Researcher: A methionine sits at a hairpin turn of this target, right beside the lysine that carries biotin in this protein family. The target is the acetyl-CoA carboxylase biotin carboxyl carrier protein from Hyphomicrobiales, possibly just one domain of it.

The target sequence is: PCLSRPGRRSRGDGPRSRPGPGAAPERGKTHPGAVPSPMVGTAYLRPSPEAKAFVEVGSRVEVGDKLLLIEAMKTFNEIVAPRAGTVAAIFVEDGQPVEYGEALIVIE

The starting design, an 84-residue minibinder, is: GDEYEYYRRYLTFLMRFLRKVLKRANSKDPEDKDDRKEIIKSLKNELKILKKLDISDFSDDLRALIKEAIEYIEEVIKILESAQ

Predicted complex (target, then binder):
Amino acid sequence: PCLSRPGRRSRGDGPRSRPGPGAAPERGKTHPGAVPSPMVGTAYLRPSPEAKAFVEVGSRVEVGDKLLLIEAMKTFNEIVAPRAGTVAAIFVEDGQPVEYGEALIVIE
Amino acid sequence: GDEYEYYRRYLTFLMRFLRKVLKRANSKDPEDKDDRKEIIKSLKNELKILKKLDISDFSDDLRALIKEAIEYIEEVIKILESAQ
Repeated sequence: PCLSRPGRRSRGDGPRSRPGPGAAPERGKTHPGAVPSPMVGTAYLRPSPEAKAFVEVGSRVEVGDKLLLIEAMKTFNEIVAPRAGTVAAIFVEDGQPVEYGEALIVIE
Repeated sequence: GDEYEYYRRYLTFLMRFLRKVLKRANSKDPEDKDDRKEIIKSLKNELKILKKLDISDFSDDLRALIKEAIEYIEEVIKILESAQ
């Protein structure tokens, strides 16, 4: 007699927030690779609504490469990479308000 | 319309951030003070931009909102500078 199927994994659907690959760093300023916002404003990941984003998770960047824009009072401020590395996480979406010091992107 | 909502959303968010800044300024935690000078610099720059806005075509309500924001930012800067 054949016994034996191992039990099966859960089929539970967890709460549906953003699907993320489980490696994304937690949002906050404690991550050593976090790039914080230098100002209060509205974040945009691309130069226009139909353009490609400046970067994606997995993008390689060099110092000075454009990461995103922060818009305040009709003025766009470029946020550039402060160090070379790979984009490990992006915490903001187009049109999302951000505070001074809020982590925007992680570069590792 | 849309212009009022644009500034209202931005300024409301800024004022909420400023309340957090004032809360930290009253804190006894030494680590809460390490970015105060940078925050003052950022606020002074934003204040300069707000004061230079051409508001001649704005509605009365929007002009009042902007003037209120300017006064609040000025007050916060004074508080932060006096606490140094």

How do the two meet?

Modeller: Every structure and binding outcome here is a prediction, with no affinity measurement behind it. That methionine is the target's Met73, flanked by Glu71, Ala72 and Lys74. The binder surrounds it with Tyr6 and Tyr10 from helix 1 and Glu46, Ile49 and Leu50 from helix 2. Binder Phe13, Leu14 and Phe17 cover the target's Val40. Nearby, binder Lys20 pairs with target Glu99, while binder Ile39 and Ser42 lie against target Tyr100. The starting design is the current lead until a variant beats it.

Researcher: Consider p.Glu46Gln. Does it raise, lower or preserve predicted binding?

Modeller: It lowers it sharply. Binder Glu46 rests against the target's Met73, and with glutamine the complex has no dependable modelled arrangement. The side chains are nearly the same size, so the carboxylate may matter, though that contact does not explain why.

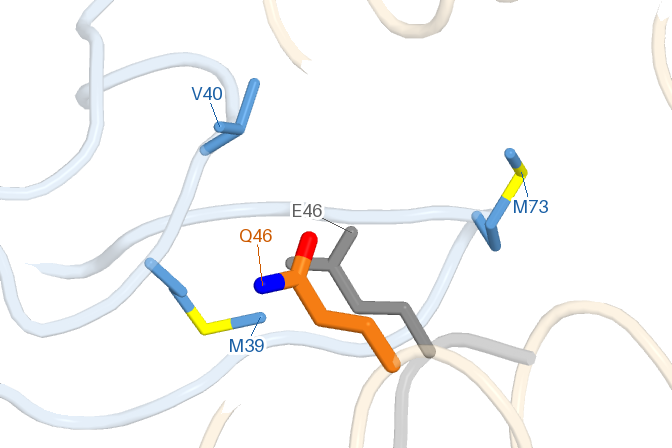
The p.Glu46Gln edit near target Met39, Val40 and Met73, with the old side chain gray, the new one orange and target residues blue. In every panel, a dashed line is a polar contact in that particular model; the discussion ignores those that don't recur across predictions.

Researcher: Would the p.Leu50Lys variant outcompete the current lead?

Modeller: No, it is predicted to lose by a wide margin. Leu50 gives the target's Met73 a nonpolar neighbour, and the lysine variant cannot be placed reliably. A charge is probably unwelcome beside that greasy side chain.

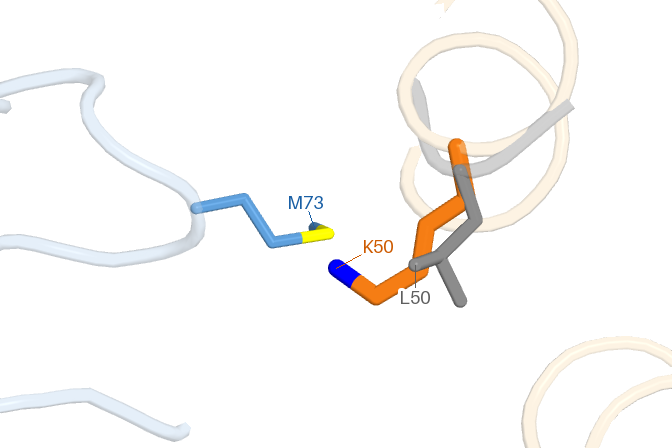
The p.Leu50Lys edit beside target Met73, with the variant overlaid on the earlier pose.

Researcher: Is the p.Tyr10Gln variant expected to bind worse?

Modeller: No, it is about equivalent, so the lead stays. Tyr10 touches target Val40, Ala72 and Met73. Glutamine keeps only Met73 of these, but hydrogen-bonds to its backbone. Binder Leu11 reaches Met73, Ile49 reaches Thr75, and Glu46 bonds to the Val40 backbone. In exchange, Tyr6 loses its bond to the Met73 backbone and Glu46 leaves Met73. Gains and losses seem to cancel.

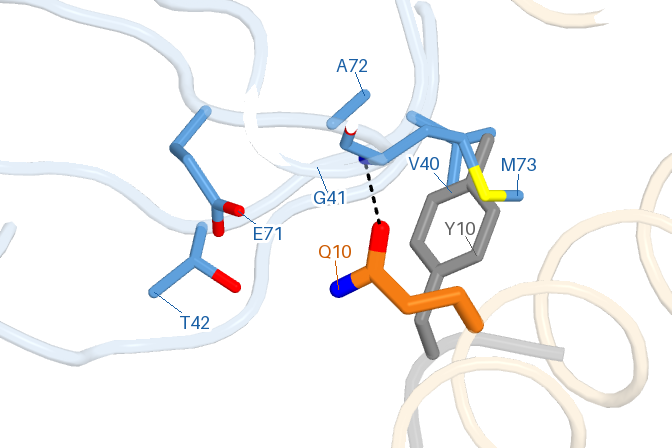
The p.Tyr10Gln edit with target Val40, Glu71, Ala72 and Met73.

Researcher: What does p.Glu38Arg do to predicted binding?

Modeller: It lowers it. The binder's Glu38 only grazes target Tyr100, yet with arginine the binder's placement becomes uncertain. This reverses a charge at the rim of the interface, but so faint a contact offers little explanation.

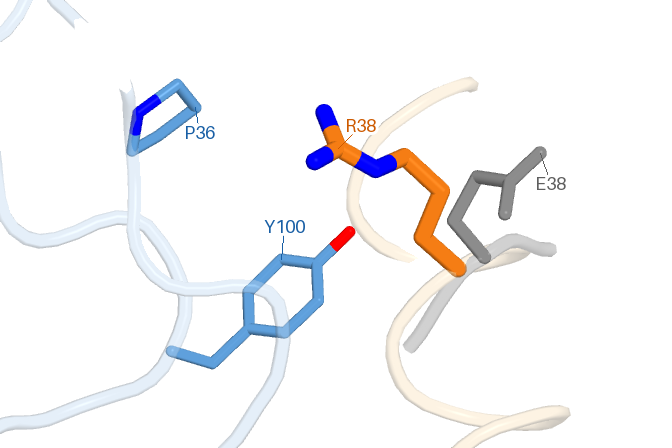
The p.Glu38Arg edit near target Pro36 and Tyr100, with the variant overlaid on the earlier pose.

Researcher: Would p.Phe13Met beat the current lead?

Modeller: No, the prediction has it losing. Phe13 spreads across target Val40, Pro97, Val98 and Glu99, whereas methionine yields no trustworthy arrangement. A flexible chain may be a poor substitute for a flat ring on this patch, even though both are hydrophobic.

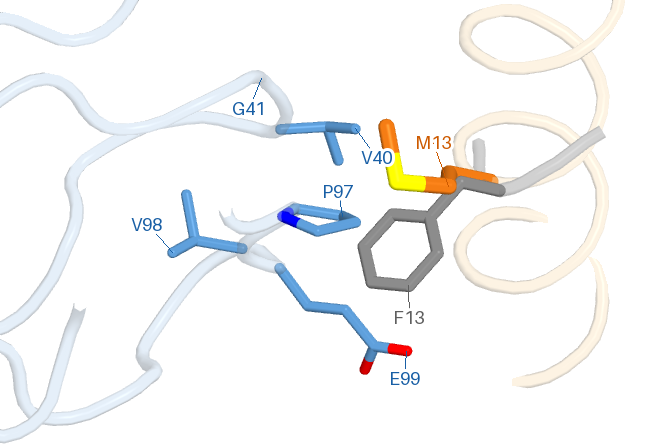
The p.Phe13Met edit with target Val40, Pro97, Val98 and Glu99.

Researcher: Is p.Tyr72Leu predicted to be a weaker binder?

Modeller: Yes, much weaker. The binder's Tyr72 is in helix 3 and makes no lasting contact with the target, yet leucine leaves the complex poorly defined. The tyrosine may help hold the binding helices in place, which interface contacts cannot establish.

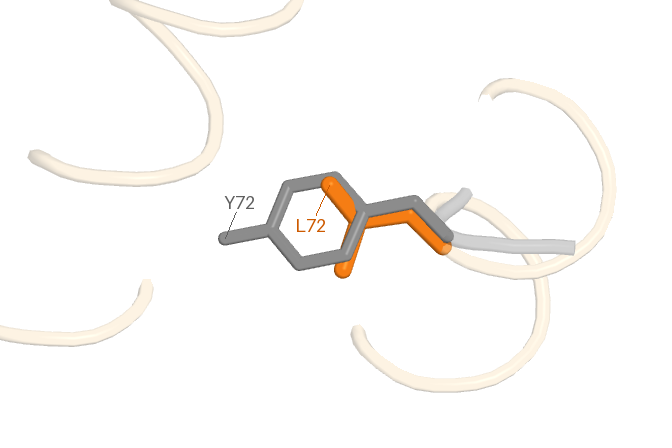
The p.Tyr72Leu edit overlaid on the earlier pose, with no target residue near enough to draw.

Researcher: Consider p.Phe17Leu. Does predicted binding rise, fall or hold?

Modeller: It falls. Phe17 spans target Val40, Glu99 and Tyr100, and with leucine no clear binding arrangement emerges. The shorter, branched side chain probably cannot cover that surface as the ring does.

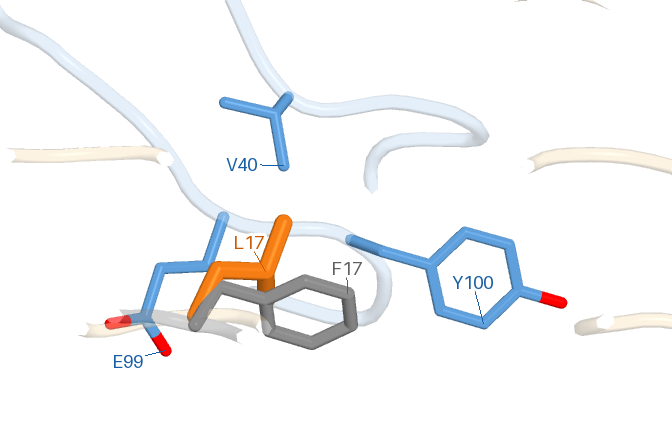
The p.Phe17Leu edit by target Val40, Glu99 and Tyr100, with the variant overlaid on the earlier pose.

Researcher: Would p.Tyr10Ile outcompete the current lead?

Modeller: No, it is expected to lose. Tyrosine's contacts with target Val40, Ala72 and Met73 give way to an unsettled complex. Since glutamine is tolerated here, a ring is not essential. Isoleucine may lack the reach and polar tip that the other two share.

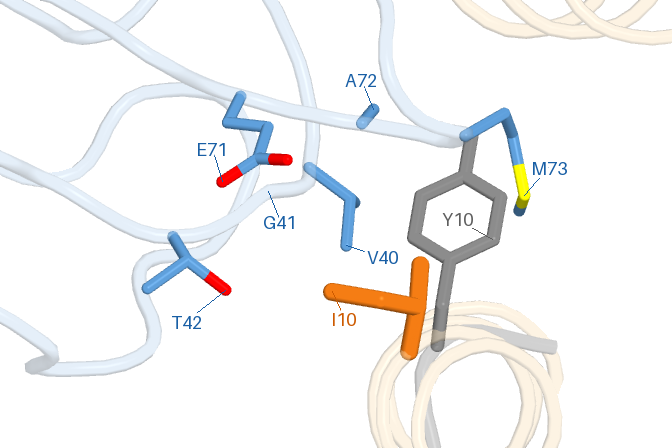
The p.Tyr10Ile edit with target Val40, Glu71, Ala72 and Met73.

Researcher: Is the p.Ile39Leu variant worse in predicted binding?

Modeller: No, it is far better, and becomes the current lead. Like isoleucine, binder Leu39 lies against target Tyr100, but its backbone now also hydrogen-bonds to that residue. Binder Ser42 gains a bond to the backbone of target Pro38, and Glu46 to that of Val40. Moving the side-chain branch one carbon outward may let helix 2 seat more snugly along this loop.

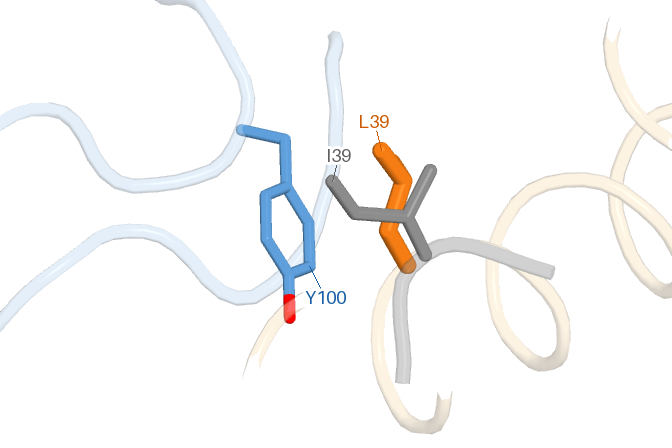
The p.Ile39Leu edit beside target Tyr100.

Researcher: With Leu39 carried forward, how does p.Phe17Met affect predicted binding?

Modeller: It lowers it greatly. The ring's contacts with target Val40, Glu99 and Tyr100 have no reliable counterpart, because the variant cannot be positioned with confidence. As with leucine, being hydrophobic seems insufficient.

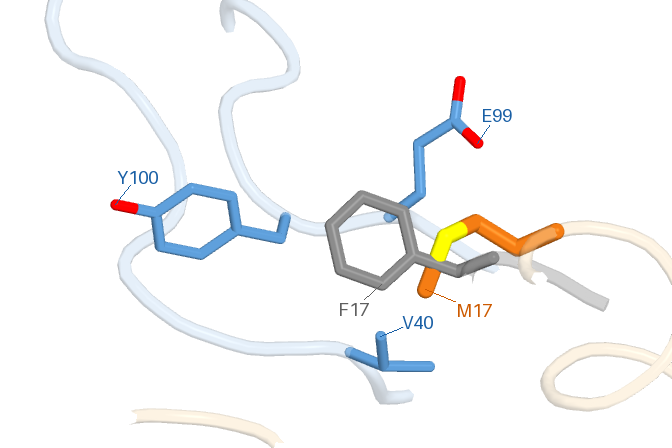
The p.Phe17Met edit with target Val40, Glu99 and Tyr100.

Researcher: Would p.Phe17Trp win against the current lead?

Modeller: No, it is predicted to lose badly. Tryptophan still touches target Val40, Glu99 and Tyr100, and binder Tyr7 picks up Met73. However, Glu46 loses both its bond to the Val40 backbone and its contact with Met73. The larger ring may disturb how helix 2 sits.

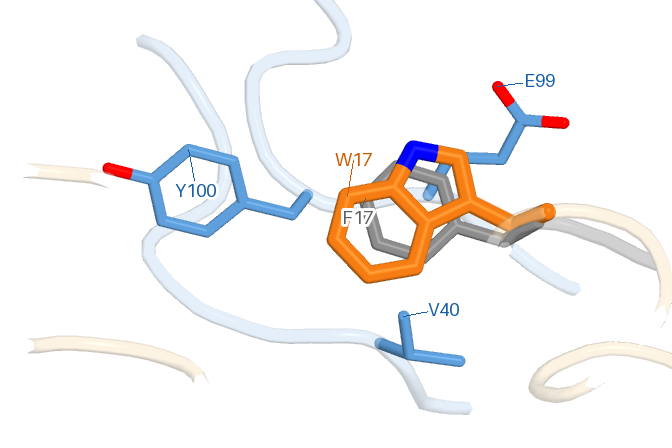
The p.Phe17Trp edit with target Val40, Glu99 and Tyr100.

Researcher: Is p.Lys20Arg expected to bind less well?

Modeller: Yes, it is worse. Both side chains form a salt bridge with target Glu99, but only lysine also nestles against it. That close fit may contribute something beyond the charge pairing.

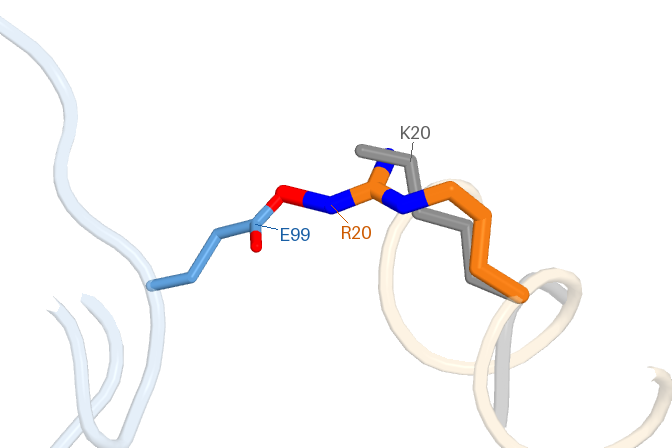
The p.Lys20Arg edit beside target Glu99, with the earlier binder overlaid on the new pose.

Researcher: Consider p.Tyr10Gln on the Leu39 lead. Does it raise, lower or preserve predicted binding?

Modeller: It raises it, so the current lead now carries both edits. Gln10 again gives up target Val40 and Ala72, touches Met73 and bonds to its backbone, but now also hydrogen-bonds to Glu71. Binder Tyr7 and Leu11 close in on Met73, while Glu46 trades Met73 for target Met39. Binder Glu3 loses a salt bridge to Lys74, and Tyr6 its bond to the Met73 backbone. The Glu71 bond may help explain why an edit that is neutral in the starting design pays off here.

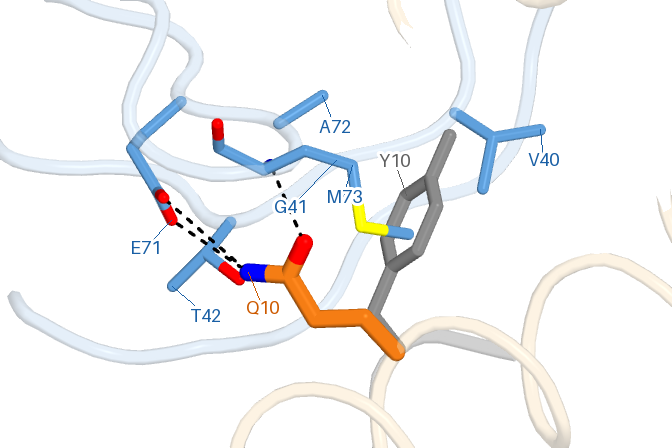
The p.Tyr10Gln edit in the Leu39 design, with target Val40, Glu71, Ala72 and Met73.

Researcher: Would p.Phe13Trp outcompete that lead?

Modeller: No, it falls far behind in the prediction. Tryptophan retains target Val40, Pro97, Val98 and Glu99 and adds a hydrogen bond to the Val98 backbone, while binder Tyr7 gains Lys74. These contacts do not explain the drop. Taken with methionine, it suggests a preference for phenylalanine's particular shape.

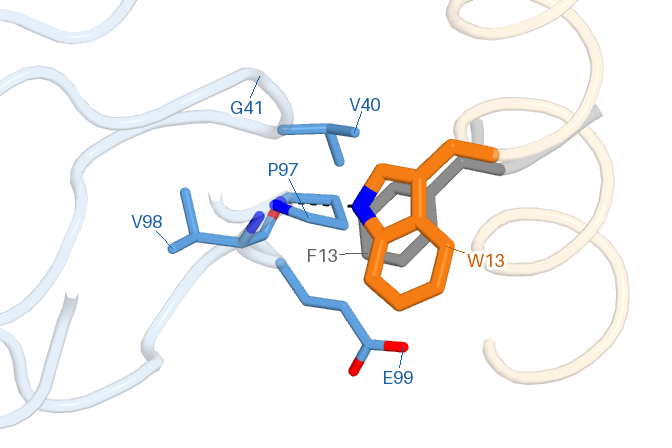
The p.Phe13Trp edit with target Val40, Pro97, Val98 and Glu99.

Researcher: Is p.Asn26Arg modelled as a poorer binder?

Modeller: No, it is about equal, and the lead is unchanged. Neither side chain at this helix 1 position keeps in contact with the target, so the added charge probably has little to act on.

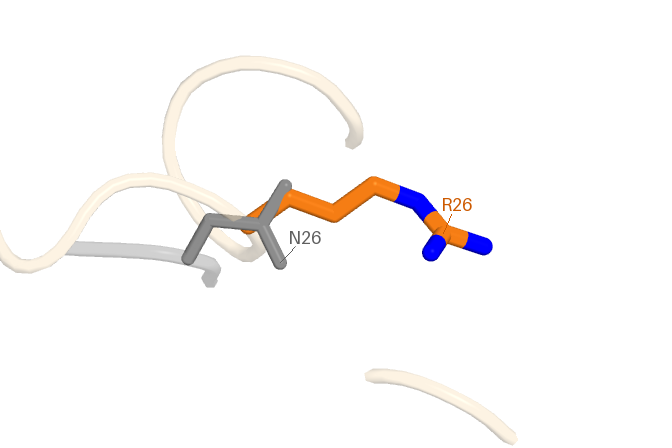
The p.Asn26Arg edit, with no target residue near enough to draw.

Researcher: Which way does p.Ile49Asn move predicted binding?

Modeller: It lowers it. Ile49 fits against target Ala72, Met73 and Thr75, whereas asparagine merely brushes Thr75. Binder Tyr6 regains its bond to the Met73 backbone, but Glu46 stops nestling against Val40. A small polar side chain probably leaves this side of the hairpin poorly covered.

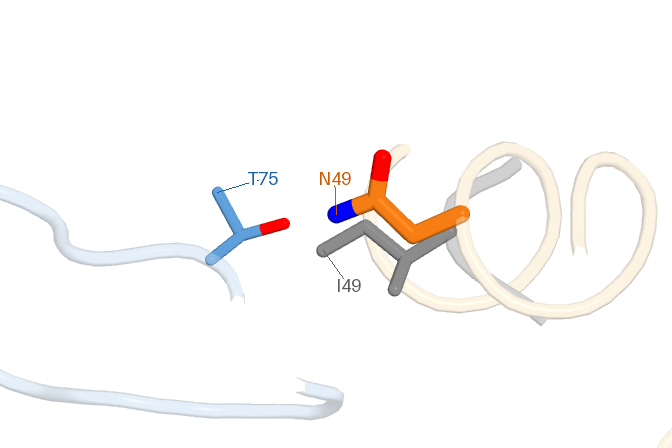
The p.Ile49Asn edit near target Thr75, with the earlier binder overlaid on the new pose.

Researcher: Would the p.Phe17His variant beat the current lead?

Modeller: No, it is expected to lose heavily. Histidine keeps target Val40 and Glu99 but misses Tyr100. Binder Lys20 also loses its close fit against Glu99, and Ile49 leaves Thr75. With leucine, methionine and tryptophan failing too, this spot appears to need a nonpolar ring of just phenylalanine's size.

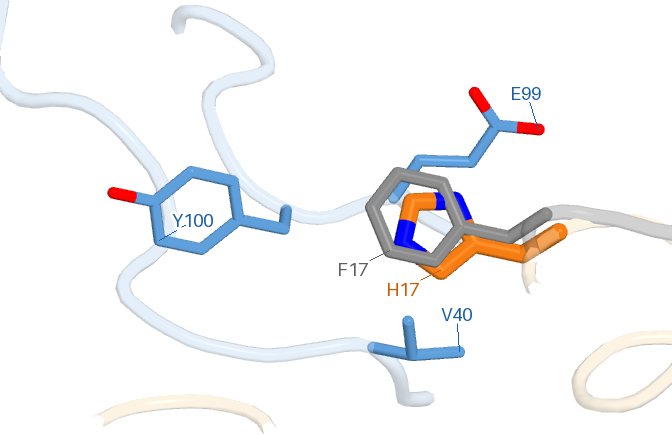
The p.Phe17His edit with target Val40, Glu99 and Tyr100.

Researcher: Is p.Asp35Val predicted to bind worse?

Modeller: No, it is roughly equivalent and is not kept. Either side chain at this helix 2 position only skims target Tyr100, which may be why removing the charge matters little. Lys20 fits less closely against Glu99, without an evident cost here.

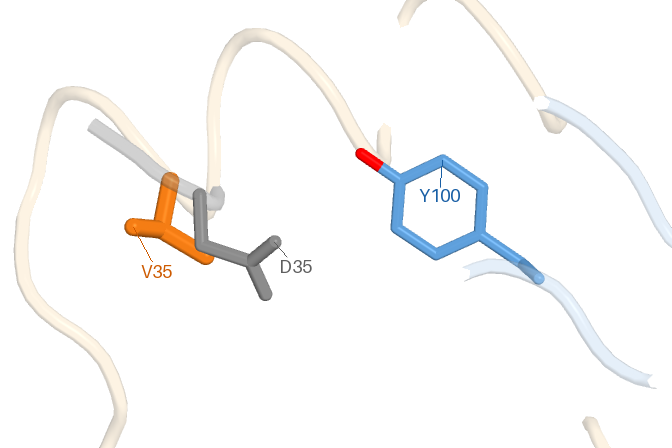
The p.Asp35Val edit near target Tyr100.

Researcher: Which design comes out best overall?

Modeller: It is p.Tyr10Gln/p.Ile39Leu, predicted to bind far better than the start, with a confidently modelled interface.

Its sequence is: GDEYEYYRRQLTFLMRFLRKVLKRANSKDPEDKDDRKELIKSLKNELKILKKLDISDFSDDLRALIKEAIEYIEEVIKILESAQ

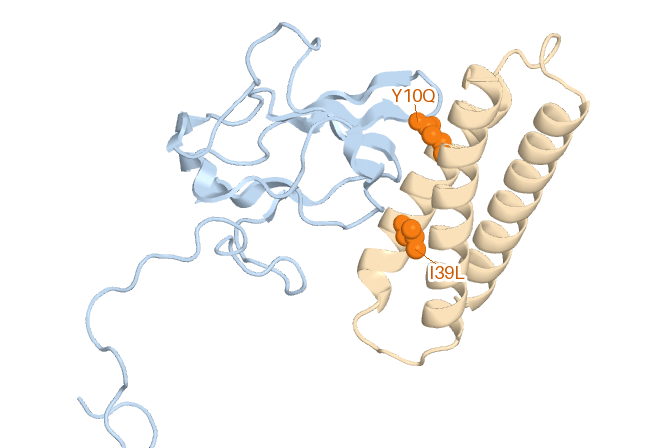
The whole final complex, with the target pale blue, the binder pale orange and the side chains that differ from the start as orange spheres.

Researcher: So what does this target want from a binder?

Modeller: The predictions favor a largely nonpolar collar around target Met73, here involving binder Tyr6, Tyr7, Leu11, Ile49, Leu50 and Leu53. Within it, Gln10 supplies hydrogen bonds to Glu71 and the Met73 backbone, an advantage seen only alongside Leu39.

Over target Val40 and the stretch from Pro97 to Tyr100, they favor phenylalanine at binder positions 13 and 17, with Leu14 alongside and lysine at 20 for Glu99. On helix 2, they favor leucine at 39 against Tyr100, with Ser42 and Glu46 bonding to the target backbone at Pro38 and Val40.

They argue against resizing either phenylalanine, putting asparagine at 49 or lysine at 50, and using isoleucine at 10 or arginine at 20 or 38. Glu46 is best kept charged, and binder Tyr72 retained despite lying outside the interface. Positions 26 and 35 tolerate the edits tried. Throughout, fit appears to count for more than broad chemical similarity, since even conservative swaps can shift predicted binding a long way in either direction.